# Side-chain changes in a minibinder against the UPF0234 protein HUU29_03225

## The starting design

The starting design is a 68-residue minibinder that lays its second helix against the bacterial UPF0234 protein HUU29_03225. All structures and outcomes here are computed rather than measured, with each effect resting on how a structure prediction model rates the interface.

Target sequence: MSESSFDIVAEVDLNEVQNAHQIALKQIGNRYDFKGKIAKLDFNKTEKTVVAHGTDDYVVGQMVDIFKEQLAKRNVSLKSLSETGKEASPSGGVTMKFTIRDTLKQEECKEITKALKASKFKAKASILGETVRVTGKSKDELQEVQEMVRGLNLQAPVKFTNYRSK

Starting binder sequence: SLDRYYGILDAIKSAPRNERLDRYAIYLDYFRDKLAEARASGDDSPAMRRYMERLRGLIARARELIAQ

Backbone model:
């Protein structure tokens, strides 16, 4: 009679990204080894962009690492960061650019459904736009399906949400 | 410095199961990203080899915790 379901999405909490950015700025500002160097890390929440501008590759790499660590501490997947460019800055130094990824691609949705079809699980998957809905009778099995999906190592910031029981 | 992550991973044990698995996976990806960067650097020094070995240890630990 009863069935349960959940949705698989790619999702990023931009407020948590903003919080991670604020803490990263504090840490960057406290780095004695950055004194006298270009060390700028910008987050634009509206445009979903991150720009790191530093004296050299070392400074940029360190700033990006600080930011990634803060994202991890705040439970934000690093798969949300999609590098879009790295180049010498016209004003001097190096610039590295990212966008925040927050959608599943159709091929990723298909990869999830293919993996579920190839599995022993009785649960069924439906692609609903940029969401995959998984429905089944066993909550324990649905939890195992989530573990299988985590194991696919998709390049999207996957989240499980919209749990339902009927 | 990397050793502090063992403490961080252990602290996550107190969280509910779905939260634990999400957090372990995020740290696993973080350690893998750092290892990939280290490999791409081309640095073959003893210090870099030790650094990469410690990252592999953290990756193994995160995988172990996910499997529990």
């Amino acid at each position: 009679m009863s069935e349960s379901s959940f949705d698989i999405v790619a999702e990023v909490d931009l407020n948590e990204v903003q919080n991670a950015h604020q803490i990263a700025l504090k840490q960057i500002g406290n780095r004695y080894d950055f004194k006298g160097k270009i060390a700028k890390l910008d987050f634009n929440k509206t445009e979903k962009t991150v720009v790191a501008h530093g004296t050299d590759d070392y400074v940029v790499g360190q700033m990006v690492d600080i930011f990634k660590e803060q994202l991890a501490k705040r439970n934000v997947s690093l798969k949300s960061l999609s590098e879009t460019g790295k180049e010498a800055s016209p004003s001097g130094g190096v610039t590295m650019k990212f966008t925040i990824r927050d959608t599943l691609k159709q091929e990723e949705c298909k990869e999830i459904t293919k993996a579920l079809k190839a599995s022993k699980f009785k649960a069924k998957a439906s692609i609903l736009g940029e969401t995959v809905r998984v429905t089944g009778k066993s909550k324990d099995e649905l939890q195992e399906v989530q573990e299988m999906v985590r194991g696919l190592n998709l390049q999207a910031p996957v989240k499980f949400t919209n749990y339902r029981s009927k | 410095s990397l050793d502090r992550y063992y403490g961080i991973l252990d602290a996550i044990k107190s969280a509910p199961r779905n939260e634990r698995l999400d957090r372990y996976a995020i740290y696993l990806d973080y350690f893998r990203d750092k290892l990939a960067e280290a490999r791409a650097s081309g640095d073959d020094s003893p210090a870099m080899r030790r650094y990469m070995e410690r990252l592999r240890g953290l990756i193994a630990r995160a995988r172990e915790l996910i499997a529990q």

In the middle of helix 2, the binder's Ile26 lies against target Ala72, Asn75, Val76 and Ser77, and its Tyr27 also meets Ala72. Binder Tyr30 rests on target Lys68, Glu69 and Leu78 and hydrogen-bonds to Asp65. Nearby, binder Asp29, Asp33 and Lys34 form salt bridges with target Lys79, Lys68 and Asp65, respectively.

Near the beginning of the helix, binder Arg17 touches target Gln143 and pairs with Glu147, while binder Leu21 and Asp22 engage target Arg150. Helix 1 contributes Arg4 and Tyr5, which both reach target Glu69.

Each step makes one change to the best binder so far, called the incumbent. A change is carried forward only if it improves the prediction.

## Step 1: Asp29Trp

With Asp29Trp, in helix 2, predicted affinity decreases sharply. The aspartate forms a salt bridge with target Lys79, whereas the tryptophan variant cannot be placed reliably on the target. Lost charge and added bulk are both plausible causes, and the starting design remains the incumbent.

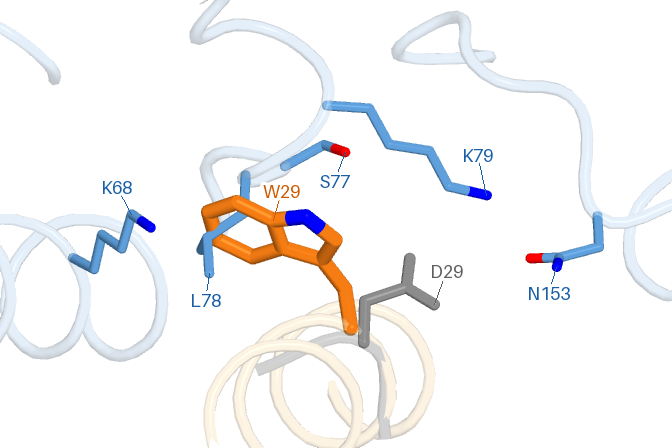
Asp29Trp overlaid on the incumbent's pose, with the old side chain gray, the new one orange and target residues, including Lys68, Leu78 and Lys79, blue. Dashes in these pictures mark polar contacts in a single prediction; some don't hold up in repeat predictions, and the text doesn't count them.

## Step 2: Asp22Gln

Asp22Gln leaves predicted affinity about the same and is not kept. This helix 2 position gives up its salt bridge with target Arg150, and the neutral glutamine lies against target Asn75 instead. Either the bridge contributes little or the new contact makes up for it.

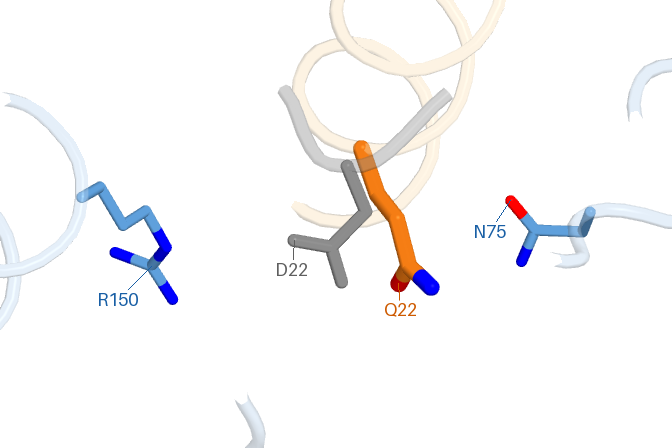
Asp22Gln with target Asn75 and Arg150.

## Step 3: Tyr30Leu

Predicted affinity increases with Tyr30Leu, and this variant becomes the incumbent. Leucine loses the tyrosine's hydrogen bond to target Asp65 but preserves the packing against Lys68, Glu69 and Leu78. Binder Lys34 switches its salt bridge from target Asp65 to Glu69, and binder Asp33 now sits near the like-charged Asp65.

Lysine and glutamate have hydrocarbon stems beneath their charged tips, so they can form a nonpolar surface together with a leucine. A compact aliphatic side chain may fit that surface better than a ring does.

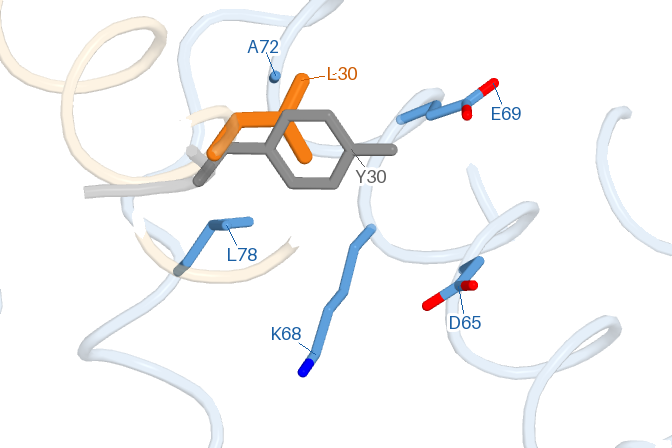
Tyr30Leu among target Asp65, Lys68, Glu69, Ala72 and Leu78.

## Step 4: Leu21Glu

The calculation disfavors Leu21Glu, early in helix 2. Leucine rests against target Arg150. Glutamate forms a salt bridge with that arginine but also approaches the negative target Glu147, which loses its pairing with binder Arg17. The new ion pair probably fails to repay the repulsion and the disturbance next to it.

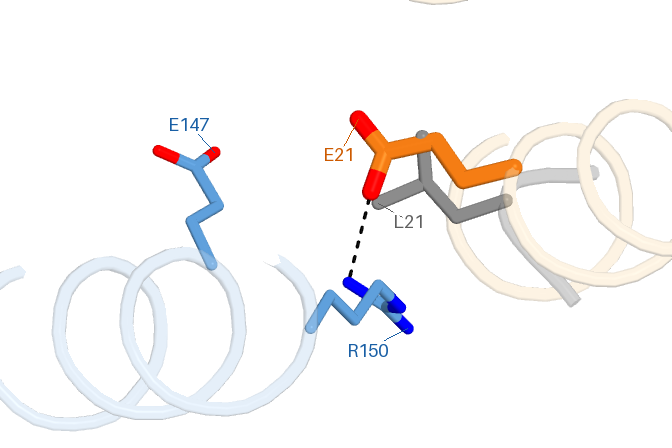
Leu21Glu with target Glu147 and Arg150.

## Step 5: Asp29Tyr

Asp29Tyr makes the design much less likely to bind, by the model. In this incumbent the aspartate only grazes target Leu78 and Lys79. Tyrosine lies against both, while binder Asp33 loses its packing against target Lys68, so the contacts do not readily explain so large a drop. Taken with the tryptophan result, it suggests that a small acidic residue suits the surroundings of Lys79 better than an aromatic one.

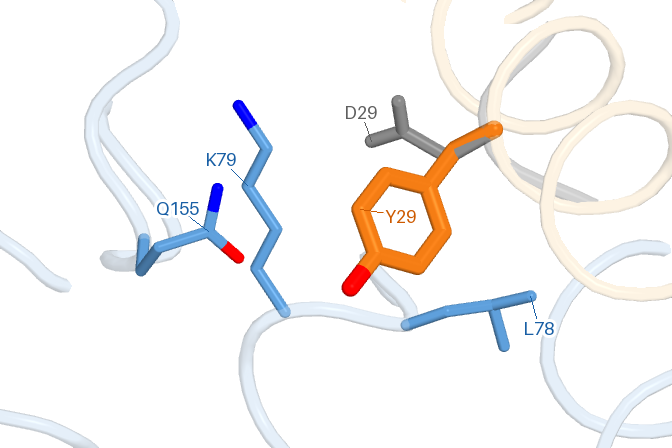
Asp29Tyr beside target Leu78, Lys79 and Gln155.

## Step 6: Ile26Leu

Predicted affinity is far lower with Ile26Leu, at the center of the interface. Isoleucine touches target Ala72 and the loop residues Asn75, Val76 and Ser77, of which leucine retains only Asn75 and Ser77. Binder Lys34 also stops packing against target Glu69. Because the two side chains are isomers, shape is the likely cause: branching close to the backbone seems to let isoleucine fill this site more completely.

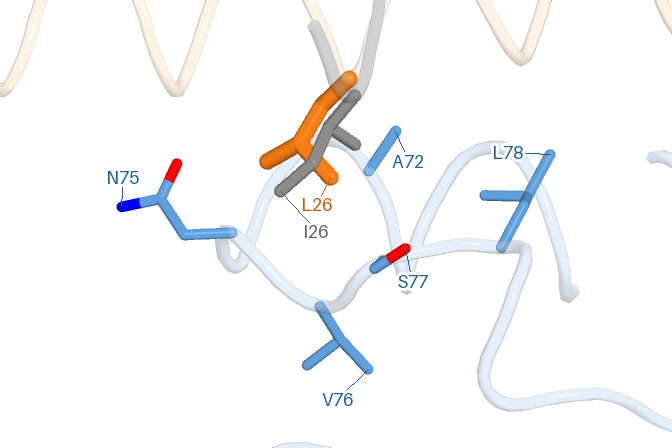
Ile26Leu with target Ala72 and the stretch from Asn75 to Leu78.

## Step 7: Tyr27Asp

Tyr27Asp, at the next position along the helix, is strongly disfavored by the calculation. Tyrosine covers target Ala72, and with aspartate the model finds no dependable arrangement of the complex. A short, charged side chain that needs hydration is presumably a poor partner for an alanine methyl group.

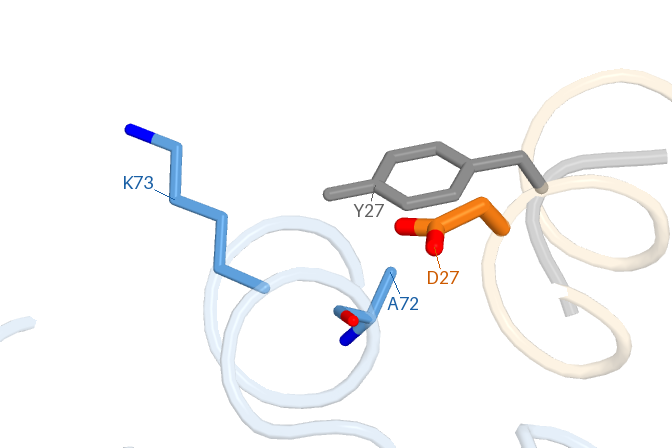
Tyr27Asp overlaid on the incumbent's pose, with target Ala72 and Lys73.

## Step 8: Leu30Lys

Leu30Lys brings a large decrease in predicted affinity. Leucine sits against target Lys68, Glu69 and Leu78, but the lysine variant's placement is too uncertain for its contacts to be read. A likely difficulty is that it puts a positive charge into a site of nonpolar packing, close to the target's own Lys68.

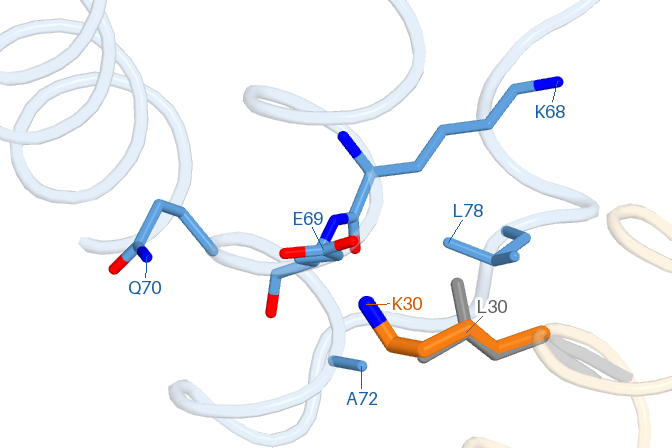
Leu30Lys overlaid on the incumbent's pose, with target Lys68, Glu69, Gln70, Ala72 and Leu78.

## Step 9: Ser14Ala

Ser14Ala, in helix 1, has no clear effect on predicted affinity. Neither residue makes a lasting contact with the target. Binder Asp33 loses both its packing against target Lys68 and its proximity to Asp65, without evident net consequence, and the serine stays.

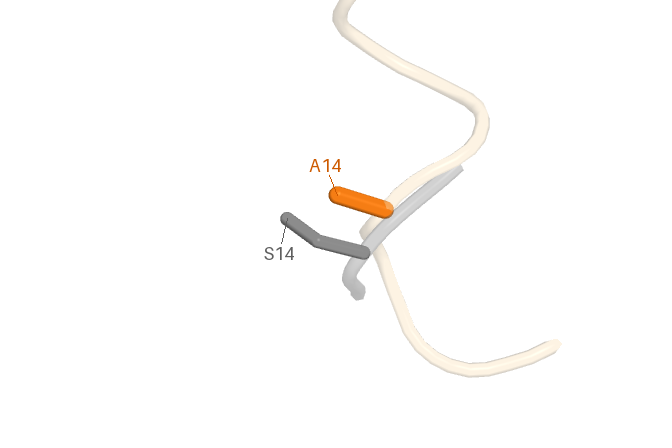
Ser14Ala, with no target residue near enough to be drawn.

## Step 10: Arg17Gln

Predicted affinity decreases with Arg17Gln, near the beginning of helix 2. Arginine forms a salt bridge with target Glu147, whereas the shorter, neutral glutamine finds no consistent partner. Further along, binder Leu30 and Lys34 lose their packing against target Glu69. The cost may come from releasing this end of the helix.

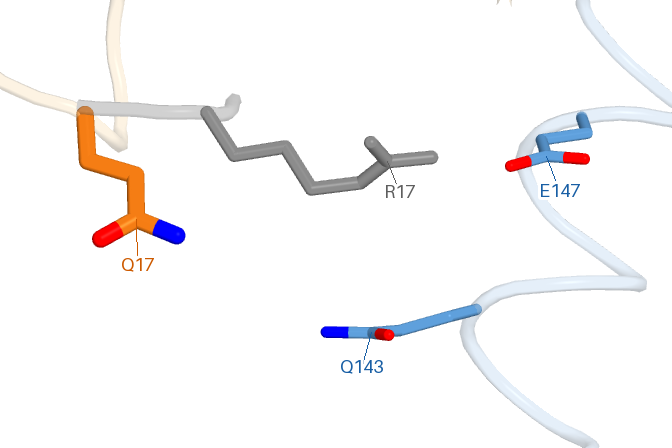
Arg17Gln with target Gln143 and Glu147.

## Step 11: Ala25Glu

The Ala25Glu variant is about as likely to bind as the incumbent, by the model. Alanine at this helix 2 position does not engage the target. Glutamate forms a salt bridge with target Arg150, and binder Asn18 gains hydrogen bonds to target Gln146 and Arg150. These polar contacts may do little more than replace interactions with water, and the change is not carried forward.

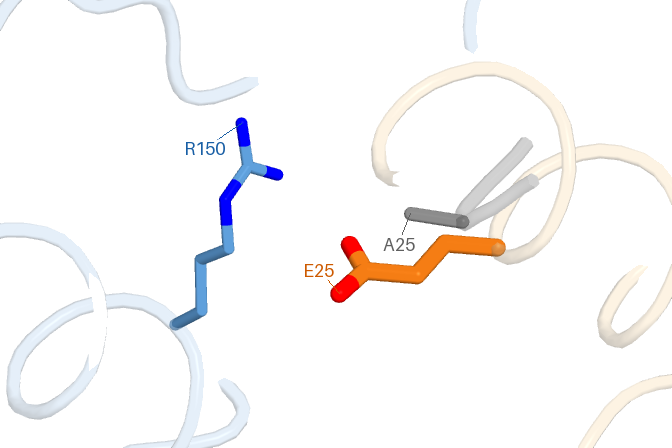
Ala25Glu beside target Arg150.

## Step 12: Arg17Ser

Arg17Ser gives a lower predicted affinity than the incumbent. The salt bridge to target Glu147 disappears, and serine makes no regular contact in its place. As with glutamine, the binder seems to pay for losing touch with this part of the target.

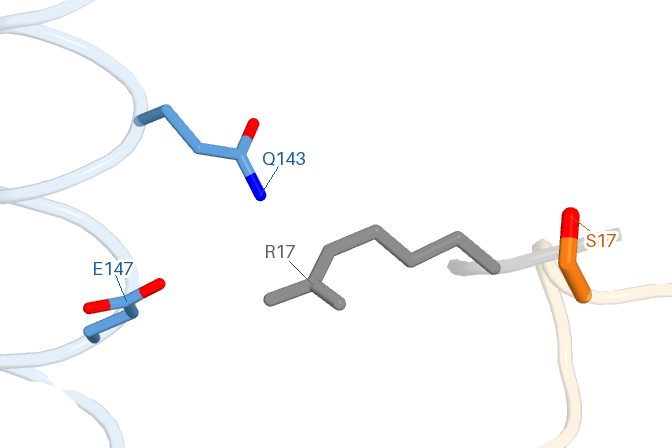
Arg17Ser with target Gln143 and Glu147.

## Step 13: Leu30Phe

Leu30Phe is disfavored by the calculation. Phenylalanine meets the same target residues as leucine: Lys68, Glu69 and Leu78. However, binder Asp33 and Lys34 lose their packing against target Lys68 and Glu69, respectively, and Lys34 regains the bridge to target Asp65 that it has in the starting design. Both tyrosine and phenylalanine rank below leucine, which suggests that the ring itself fits less well, with or without a hydroxyl.

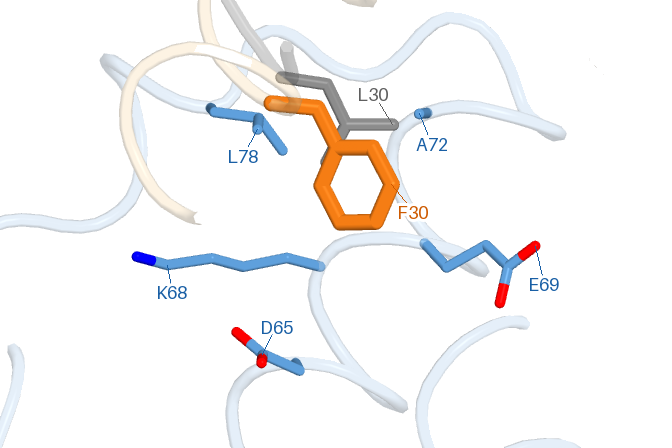
Leu30Phe among target Asp65, Lys68, Glu69, Ala72 and Leu78.

## Step 14: Leu21Tyr

With Leu21Tyr, the design is less likely to bind, by the model. Both side chains lean on target Arg150, and the other differences lie at binder Asp33, which draws away from target Asp65 and loses its packing against Lys68. These contacts offer no clear explanation.

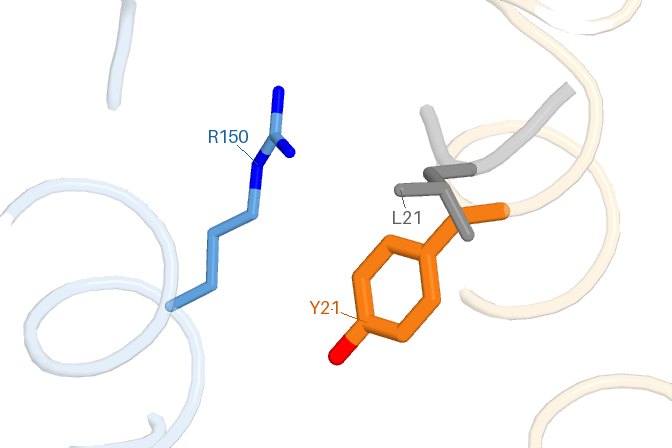
Leu21Tyr beside target Arg150.

## Step 15: Arg39Glu

Predicted affinity is essentially unchanged by Arg39Glu, late in helix 2. Neither side chain holds a contact with the target, which is probably why even a charge reversal is tolerated. The incumbent keeps its arginine.

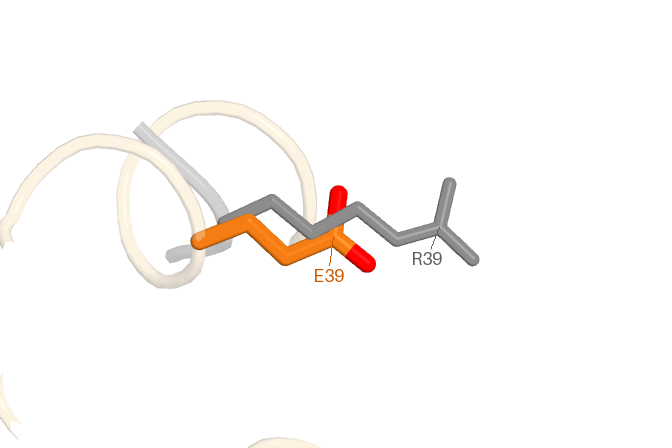
Arg39Glu, with no target residue close enough to show.

## Step 16: Asp33Ser

Predicted affinity is higher with Asp33Ser, which joins Tyr30Leu in the incumbent. Aspartate at this helix 2 position forms a salt bridge with target Lys68 but also lies near the negative Asp65. Serine holds Lys68 through a hydrogen bond and removes the like-charge pairing. Binder Lys34 now rests against target Asp65 and forms a salt bridge with it, while binder Asp29 settles onto target Leu78. Where the target presents opposite charges side by side, a neutral hydroxyl appears to serve better than a carboxylate.

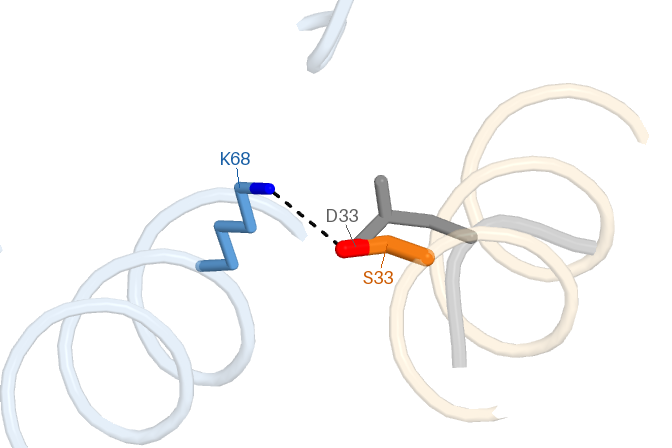
Asp33Ser beside target Lys68.

## Step 17: Tyr27Met

Tyr27Met lowers predicted affinity greatly. Where the ring lies against target Ala72, methionine only brushes it, and binder Leu30 gains a contact with that alanine. Binder Lys34 loses its hold on target Glu69 and its packing against Asp65, and binder Arg4 comes near the like-charged target Lys73. Since both methionine and aspartate fare badly, the position seems to need the breadth and rigidity of a ring, beyond simple hydrophobicity.

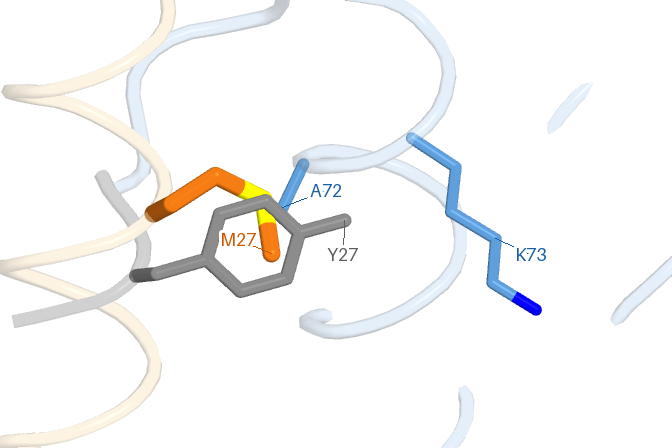
Tyr27Met with target Ala72 and Lys73.

## Step 18: Arg17His

The calculation is indifferent to Arg17His, so arginine is retained. Histidine gives up the salt bridge to target Glu147 and makes only glancing contact with Gln143 and Glu147. Loss of the bridge alone is therefore unlikely to explain the glutamine and serine results. Even light contact may suffice here, although histidine is tested with Ser33 present and the other two are not.

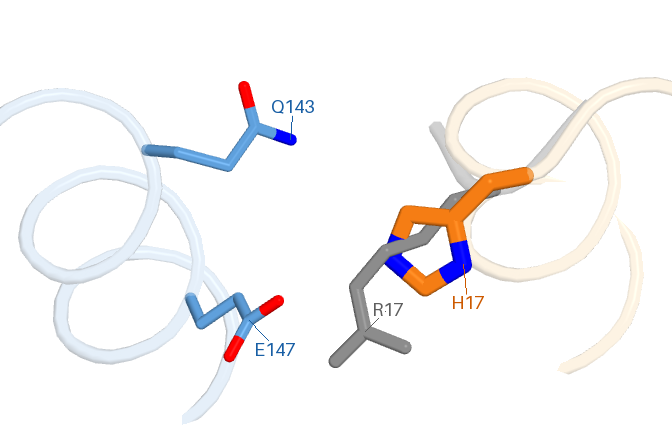
Arg17His with target Gln143 and Glu147.

## Step 19: Glu37Ser

Glu37Ser, late in helix 2, leaves predicted affinity level with the incumbent's and is not adopted. Glutamate touches target Gly61 but brings its charge close to Asp65, and serine does neither. The lost packing and the relieved repulsion may roughly cancel.

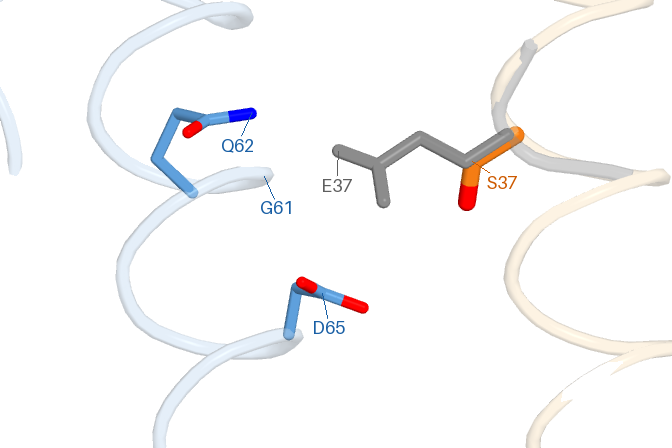
Glu37Ser with target Gly61, Gln62 and Asp65.

## The final design: Tyr30Leu and Asp33Ser

The best design of the series carries Tyr30Leu and Asp33Ser. Its predicted affinity is far higher than that of the starting design, and its interface is modelled with confidence.

Final binder sequence: SLDRYYGILDAIKSAPRNERLDRYAIYLDLFRSKLAEARASGDDSPAMRRYMERLRGLIARARELIAQ

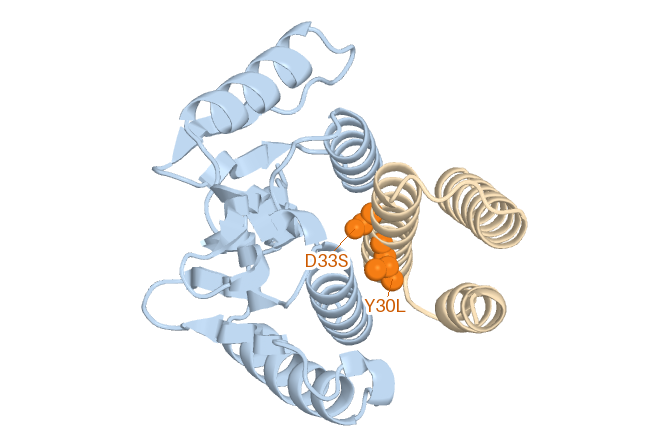
The final complex, with the target pale blue, the binder pale orange and the side chains of binder Leu30 and Ser33 as orange spheres.

## What the target wants from a binder

The predictions favor a closely fitted core on helix 2, formed by binder positions 26, 27 and 30. They call for isoleucine at 26 against target Ala72 and the following loop, tyrosine at 27 over Ala72, and leucine at 30 against target Lys68, Glu69 and Leu78. Even hydrophobic substitutes rank lower at these positions, and the charged residues tried at 27 and 30 are strongly disfavored.

Around that core, the model prefers aspartate to aromatic residues at 29, near target Lys79, and serine to aspartate at 33, near target Lys68 and Asp65. Earlier in the helix, it favors leucine over glutamate or tyrosine at 21, against target Arg150, and arginine or histidine at 17, within reach of target Glu147. Binder Arg4, Tyr5 and Lys34 also contact the target's acidic residues, but their importance is untested.

The changes tried at 14, 22, 25, 37 and 39 make little predicted difference. An extra salt bridge is no assurance of higher predicted affinity, and the results at 21 and 33 argue against an acidic side chain that reaches a positive partner on the target only by approaching one of its carboxylates.